# Mutations in a nanobody against flagellar protein FlaF

The target is the bacterial flagellar protein FlaF.

Target sequence: MQEATDAYTKVGKITRTPRDLEASLLLKAASQLQSIKDNWGSESEKLEEALLYNRKLWTIFMSTITQADNPMPIDVKNNIASLGAFVLHQTLVVQNGPGTSDMLTSLISINRELAAGLHASAA

Starting nanobody, numbered sequentially along the chain: EVQLVESGGGLVQPGGSLRLSCVGSGRISDILYMGWYRQAPGQEPEFLARIIVDGDIDYADSVKGRFTISRDLAKSTVYLQMDYLKPEDTAVYYCNALLFLSGKEAWGQGTQVTVSS

Computed backbone of the complex, before any changes:
């Protein structure tokens, strides 16, 4: 009950926009996967959790862009949908077999690129 | 759509405590953050606190140290614990949610908090 007072008093700047928050979640997922890629073998036990975090995020993205009331431009929605389809498929590929760390590269890159795009649109 | 229902408001003496609840339903899996605002008569709405889907929390400086936001994911509920209440905390308190990638917001109906002076 009383532990983690710092978690309750942690102050985020009120100026973080929804796009900045979305980008930070993508970058967090990419960072977790990058750490596992860089420490393959010693951090492989964390892989399933990191893949799950990223899959949940992309599942949410896919859900929200298909809603009729989502105001994003159609070309942006189509791009996110295409990236999301690849991400969800690649996640299954990684989960279903002994892989190499290189299998994480595309997941990491896609997250970083989308995060950069979201930051740019926040300006 | 996301529906939000607040509860827990009421009359409380200065220095007292109150816990607000906000239950979400509908497309709650699409929520980027849930949080709380308040509005006193004739005033602009004031941001209080929000909890982001990953658990990160933002507080307004005006309530930091007195108000605590938390959540129960199993119940799709966000709480606002308000301690050391003052007459200037009297307002209608609103639960708010923002949806991923759309910027669309959901708002509850509001719950009145009155701190007797």
């Amino acid at each position: 009950m009383q532990e983690a007072t710092d978690a309750y008093t942690k102050v985020g700047k009120i100026t973080r926009t929804p796009r900045d928050l979305e980008a930070s979640l993508l970058l967090k997922a990419a960072s977790q996967l990058q750490s596992i890629k860089d420490n393959w073998g010693s951090e492989s036990e964390k892989l399933e959790e990191a893949l799950l975090y990223n899959r949940k995020l992309w599942t949410i993205f896919m859900s929200t862009i298909t809603q009729a009331d989502n105001p994003m431009p159609i070309d942006v929605k189509n791009n996110i949908a295409s990236l999301g389809a690849f991400v969800l498929h690649q996640t299954l590929v990684v989960q279903n077999g002994p892989g190499t760390s290189d299998m994480l590269t595309s997941l990491i890159s896609i997250n970083r690129e989308l995060a950069a795009g979201l930051h740019a649109s926040a300006a | 759509e996301v529906q939000l229902v607040e509860s827990g408001g009421g009359l409380v003496q200065p220095g007292g405590s109150l816990r607000l609840s906000c239950v979400g339903s509908g497309r709650i899996s699409d929520i980027l953050y849930m949080g709380w605002y308040r509005q006193a008569p004739g005033q602009e709405p004031e941001f209080l606190a929000r909890i982001i889907v990953d658990g990160d929390i933002d507080y307004a400086d005006s309530v930091k140290g007195r108000f605590t936001i938390s959540r129960d994911l199993a119940k799709s509920t966000v709480y606002l614990q308000m301690d050391y209440l003052k007459p200037e905390d009297t307002a209608v308190y609103y639960c708010n949610a923002l949806l991923f990638l759309s910027g669309k917001e959901a708002w509850g109906q509001g719950t009145q908090v009155t701190v007797s002076s």

Every structure and every effect on binding described here is predicted by computation, not measured.

1. What does Phe100Tyr, in CDR3 of the starting nanobody, do? Predicted binding is much weaker, so the starting sequence remains the working design. Phe100 rests against the target's Glu22, Leu25, Leu57, Ile60 and Phe61, and its backbone hydrogen-bonds to Thr64. Tyrosine keeps the hydrophobic contacts and touches Thr64, but loses the hydrogen bond and the Glu22 contact. Its added hydroxyl is probably hard to accommodate in this largely nonpolar patch.

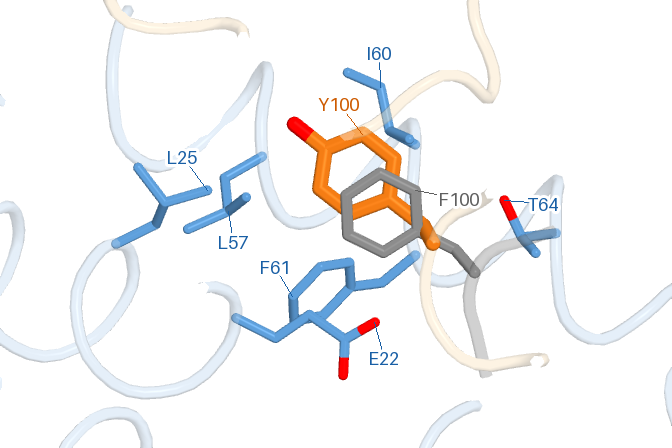
Phe100Tyr, with the old side chain in gray, the new one in orange, and target residues Glu22, Leu25, Leu57, Ile60, Phe61 and Thr64 in blue. Throughout, dashed lines are the polar contacts of just the one model drawn; the discussion ignores those that don't recur across predictions.

2. How does a variant with Asp58Gln in CDR2 and Leu101Asn in CDR3 fare? Computed binding goes down sharply, and neither mutation is kept. In the working design, Asp58 forms a salt bridge with target Arg16. Leu101 lies against the target's Glu22, Phe61, Thr64 and Met72, with its backbone hydrogen-bonded to Arg19 and Glu22. The variant cannot be placed reliably on the target, so its contacts are unknown. Removing the charge, the hydrophobic side chain or both could be responsible.

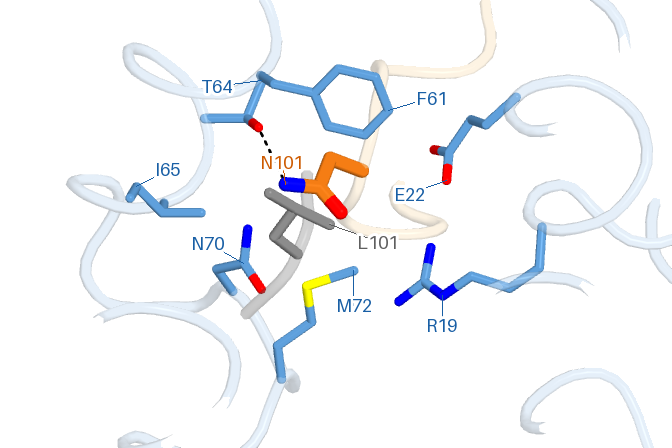
Leu101Asn with target residues including Arg19, Glu22, Phe61, Thr64 and Met72.

3. What follows from Leu99Met in CDR3? This variant is predicted to bind more tightly and becomes the working design. Leucine and methionine both only graze target Glu22, so the contacts do not explain the gain. The more flexible methionine might help the loop settle, but that is conjecture.

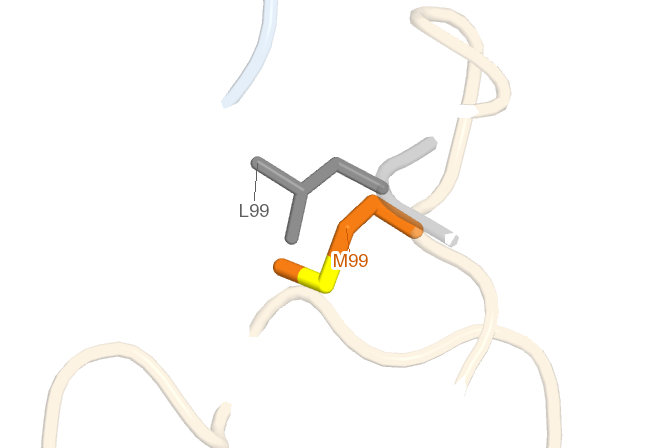
Leu99Met, with no target residue near enough to be drawn.

4. How does Arg50Tyr in CDR2 affect the complex? The modelled interaction gets weaker, and Arg50 stays. The arginine hydrogen-bonds to the backbone of target Arg16, despite the closeness of their positive charges. Tyrosine gives up that bond and leans on target Leu21. Nanobody Phe47 gains contact with target Lys13, while nanobody Asp58 loses its salt bridge to Arg16. The backbone hydrogen bond may be worth more than relief from the charge repulsion.

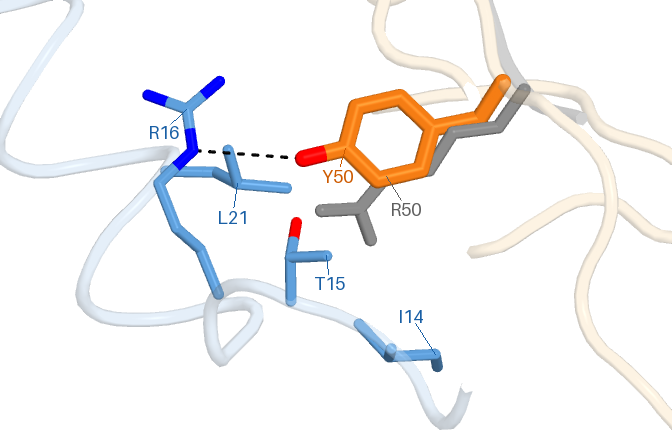
Arg50Tyr beside target residues Ile14, Thr15, Arg16 and Leu21.

5. What happens when Asp30Glu in CDR1 is combined with Lys104Leu in CDR3? Computed binding goes up, and both mutations join Leu99Met in the working design. The longer Glu30 keeps the hydrogen bond to target Ser63, nestles against that residue and also bonds to Gln67. Leu104 gives up lysine's salt bridge and hydrogen bond to target Asp69, but stays against it and adds a nonpolar contact with Pro71. The nanobody also moves on the target, and neither mutation can be credited separately.

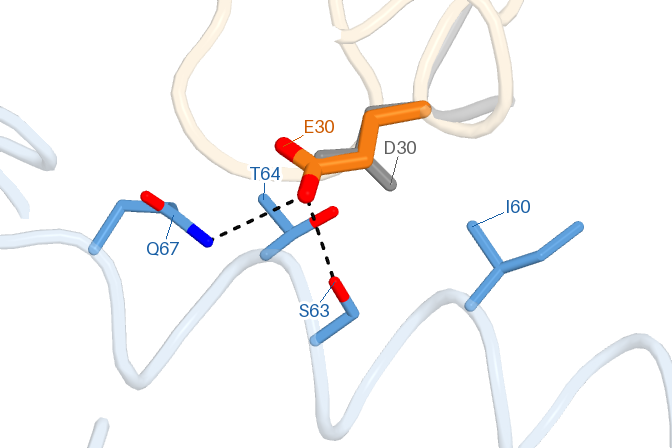
Asp30Glu beside target residues Ile60, Ser63, Thr64 and Gln67.

6. What is the effect of Arg50Gln in CDR2 together with Leu104Phe in CDR3? Predicted binding is far weaker, and the working design is unchanged. Gln50 loses the bond to the backbone of target Arg16 and finds no lasting partner. Phe104 touches target Pro71 but no longer Asp69. The nanobody sits differently, picking up some contacts while its Leu32, Ile52 and Asp56 separate from target Pro18, Leu21 and Arg16, respectively. Either mutation could drive this rearrangement.

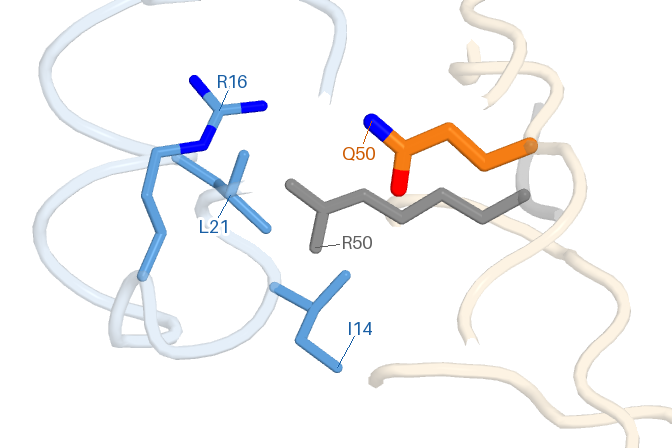
Arg50Gln with target residues Ile14, Arg16 and Leu21.

7. How do Leu32Asn in CDR1 and Ser102Trp in CDR3 perform together? The variant is predicted to bind much more weakly and is set aside. Leu32 covers the target's Pro18, Leu21 and Glu22, whereas Asn32 meets Ile60 and hydrogen-bonds to Thr64. Ser102 sits against target Asn70, whereas tryptophan spreads over Arg19, Pro71, Met72, Leu118 and Ser121. The nanobody is displaced, and its Arg27 and Glu30 lose contacts with target Gln67 and Ser63, respectively. The new contacts apparently fail to make up for the old arrangement.

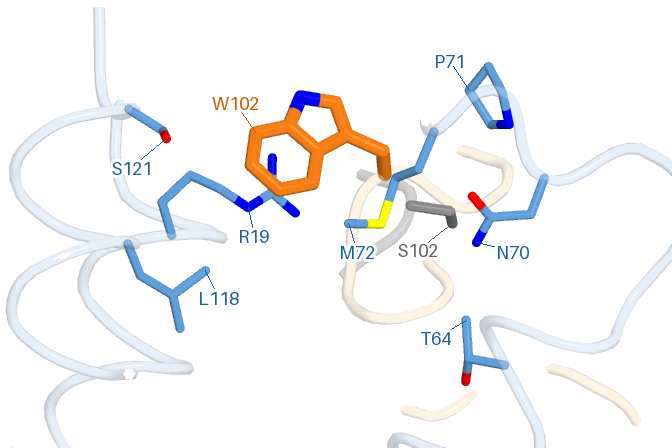
Ser102Trp with target residues including Arg19, Asn70, Pro71, Met72, Leu118 and Ser121.

8. What does Leu32Phe in CDR1 do on its own? Computed binding goes down steeply, so Leu32 is retained. The ring still meets target Leu21 and Glu22 but exchanges Pro18 for Leu25. Although contacts form elsewhere, nanobody Ile52 loses target Leu21 and nanobody Phe100 loses target Leu25. This suggests that the ring crowds its neighbors off the helix, and that shape matters here as well as hydrophobicity.

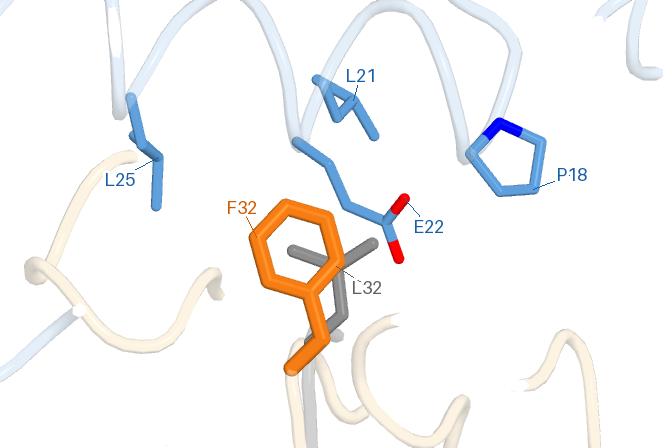
Leu32Phe beside target residues Pro18, Leu21, Glu22 and Leu25.

9. Where does Asp56Asn in CDR2 leave the design? Predicted binding is about the same, and the working design keeps Asp56. Replacing the carboxylate with a neutral amide turns a salt bridge with target Arg16 into a glancing contact. That bridge seems to contribute little, perhaps because water competes well for both charges.

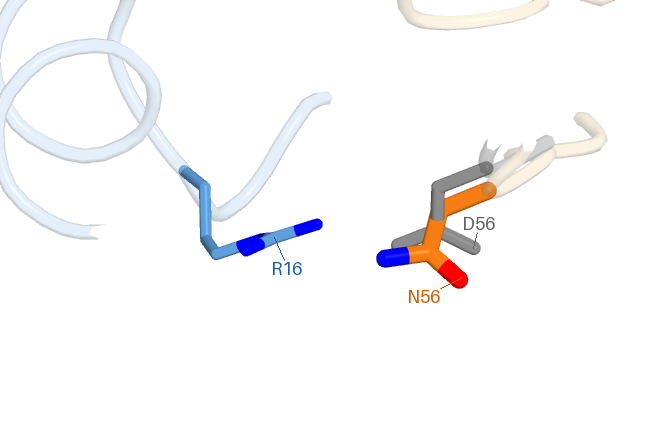
Asp56Asn beside target Arg16.

10. What comes of Ser102Val in CDR3? The modelled interaction gets much weaker, and serine stays. Ser102 fits against Asn70 in a target loop, while valine only brushes Thr64, Asp69, Asn70 and Pro71. Nanobody Asp54 gains contacts, but Arg27 loses its hydrogen bond to target Gln67, Glu30 its close fit against target Ser63, and Leu104 its contact with target Asp69. A branched, nonpolar side chain may keep this side of the interface from closing.

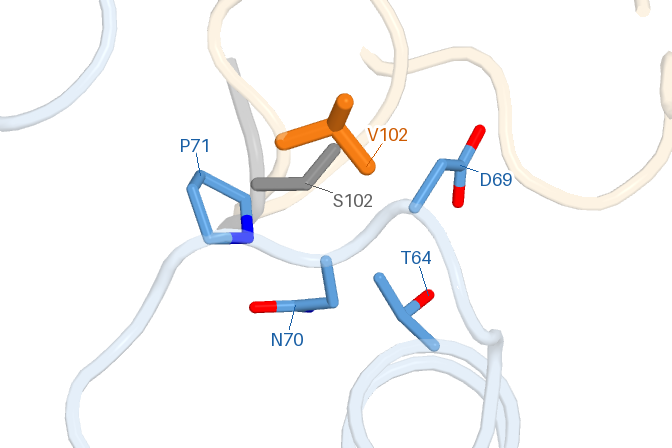
Ser102Val among target residues Thr64, Asp69, Asn70 and Pro71.

11. How does the design respond to Leu32Tyr in CDR1 plus Arg50His in CDR2? Predicted binding is much weaker, and both are dropped. Tyr32 keeps leucine's partners and adds a hydrogen bond to the backbone of target Pro18. His50, however, makes no stable contact in place of arginine's bond to target Arg16. As the nanobody repositions, its Asp56 and Asp58 lose their bridges to Arg16 and its Phe47 leaves target Ile14. Releasing this stretch may outweigh the new contacts, though each mutation's share is unknown.

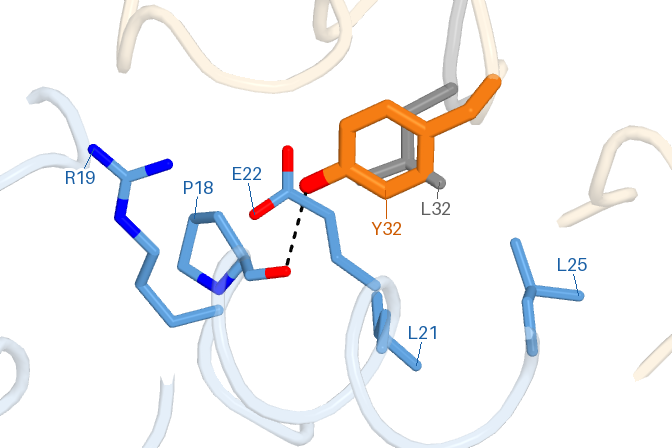
Leu32Tyr with target residues Pro18, Arg19, Leu21, Glu22 and Leu25.

12. What is the result of Ser102Lys in CDR3? Computed binding goes down by a wide margin, leaving the working design as it is. Lysine trades serine's contact with target Asn70 for contacts with Thr64 and Gln67 and a salt bridge to Asp69. The nanobody moves, and Leu32 loses target Pro18, Arg50 its bond to target Arg16, and Phe100 its contact with target Leu57. Making room for the long side chain probably costs more than the charge pair returns.

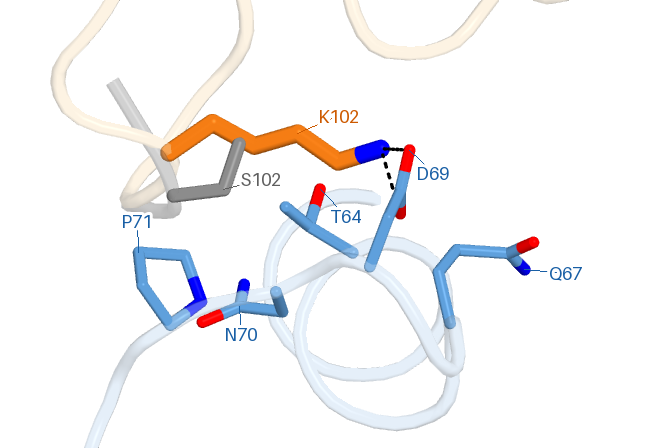
Ser102Lys among target residues Thr64, Gln67, Asp69, Asn70 and Pro71.

13. How does Ser102Leu compare with the working design? It is predicted to bind far more weakly and is not carried forward. Leucine keeps the contact with target Asn70 and adds Asp69, but the nanobody's placement changes. Its Leu101 loses a backbone hydrogen bond to target Arg19, and its Leu104 parts from target Pro71. Valine, lysine and leucine differ in chemistry but are all larger than serine, which points to limited space.

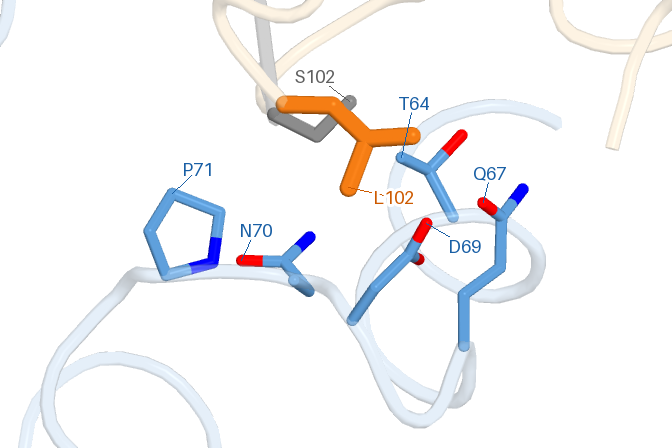
Ser102Leu among target residues Thr64, Gln67, Asp69, Asn70 and Pro71.

14. What happens with Asp56Tyr in CDR2? The modelled interaction is essentially unchanged, and Asp56 remains. Tyrosine only skims target Arg16, and the salt bridges to that residue from both nanobody positions 56 and 58 disappear. Together with Asp56Asn, this suggests that position 56 is tolerant and that these charge pairs matter less than Arg50's hydrogen bond to the target backbone.

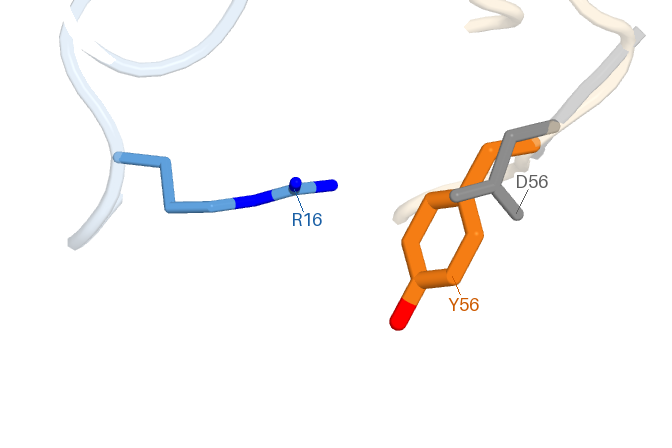
Asp56Tyr beside target Arg16.

15. What effect does Val53Tyr in CDR2 have? Predicted binding is stronger, and the mutation enters the working design. Valine scarcely reaches target Leu25, whereas tyrosine lies against both Leu25 and Ile60. These helical residues belong to the hydrophobic patch that nanobody Phe100 also contacts. The ring probably covers nonpolar surface that the short valine leaves open.

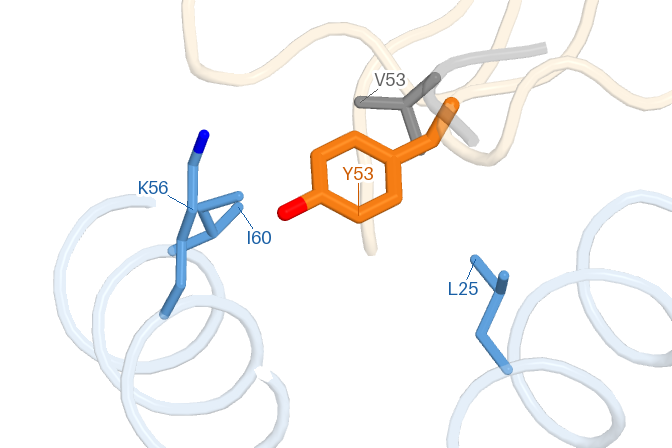
Val53Tyr with target residues Leu25, Lys56 and Ile60.

16. How does a variant carrying Glu30Arg in CDR1 and Arg50Asp in CDR2 fare? Computed binding goes down markedly, and neither mutation is adopted. Arg30 touches target Thr64 and Gln67 but lacks glutamate's hydrogen bond to Ser63. Asp50 replaces repulsion from target Arg16 with a salt bridge, yet loses the bond to its backbone. Nanobody Leu101 also exchanges a backbone hydrogen bond to target Arg19 for one to Asn70. The lost bonds may outweigh the better charge match, though the two mutations cannot be judged separately.

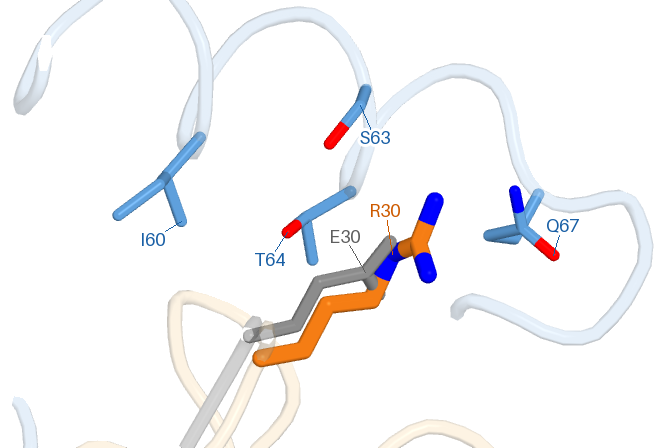
Glu30Arg beside target residues Ile60, Ser63, Thr64 and Gln67.

The best design overall is variant 15, which carries Asp30Glu, Val53Tyr, Leu99Met and Lys104Leu. It is predicted to bind much more tightly than the starting nanobody, and its interface is modelled with confidence.

Final sequence: EVQLVESGGGLVQPGGSLRLSCVGSGRISEILYMGWYRQAPGQEPEFLARIIYDGDIDYADSVKGRFTISRDLAKSTVYLQMDYLKPEDTAVYYCNALMFLSGLEAWGQGTQVTVSS

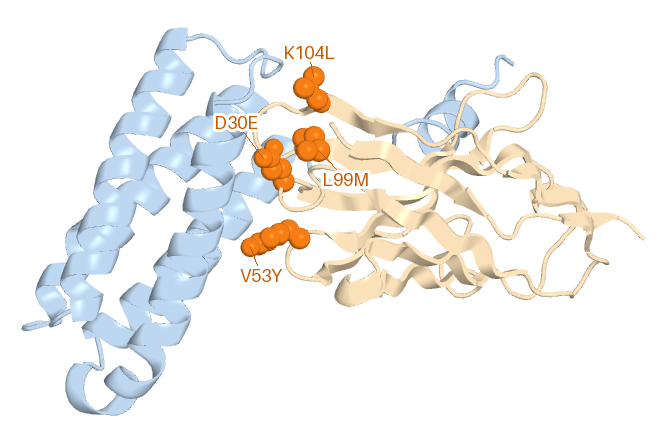
The whole final complex, with the target in pale blue, the nanobody in pale orange and the side chains that differ from the start as orange spheres.

Against FlaF, the predictions favor a binder that covers the nonpolar face of the target's helices with closely fitting side chains. Phenylalanine suits position 100, against target Leu25, Leu57, Ile60 and Phe61. Leucine suits position 32, over target Pro18 and Leu21, and tyrosine at 53 extends the coverage of Leu25 and Ile60. Methionine is preferred to leucine at 99, for reasons the contacts do not reveal.

Around this core, the predictions favor arginine at 50, bonded to the backbone of target Arg16, and a small serine at 102, against target Asn70. Glutamate at 30 and leucine at 104 are supported as a pair. The best design also retains Leu101's backbone hydrogen bonds to target Arg19 and Glu22, and Arg27's links to target Gln67 and Asp69, although no variant tests either position alone. Position 56 accepts asparagine or tyrosine with little predicted change.

The predictions argue against adding a hydroxyl to Phe100, putting an aromatic ring at 32, enlarging Ser102 or replacing Arg50. They also give little reason to pursue a new salt bridge at the expense of backbone hydrogen bonds or the fit of the hydrophobic core.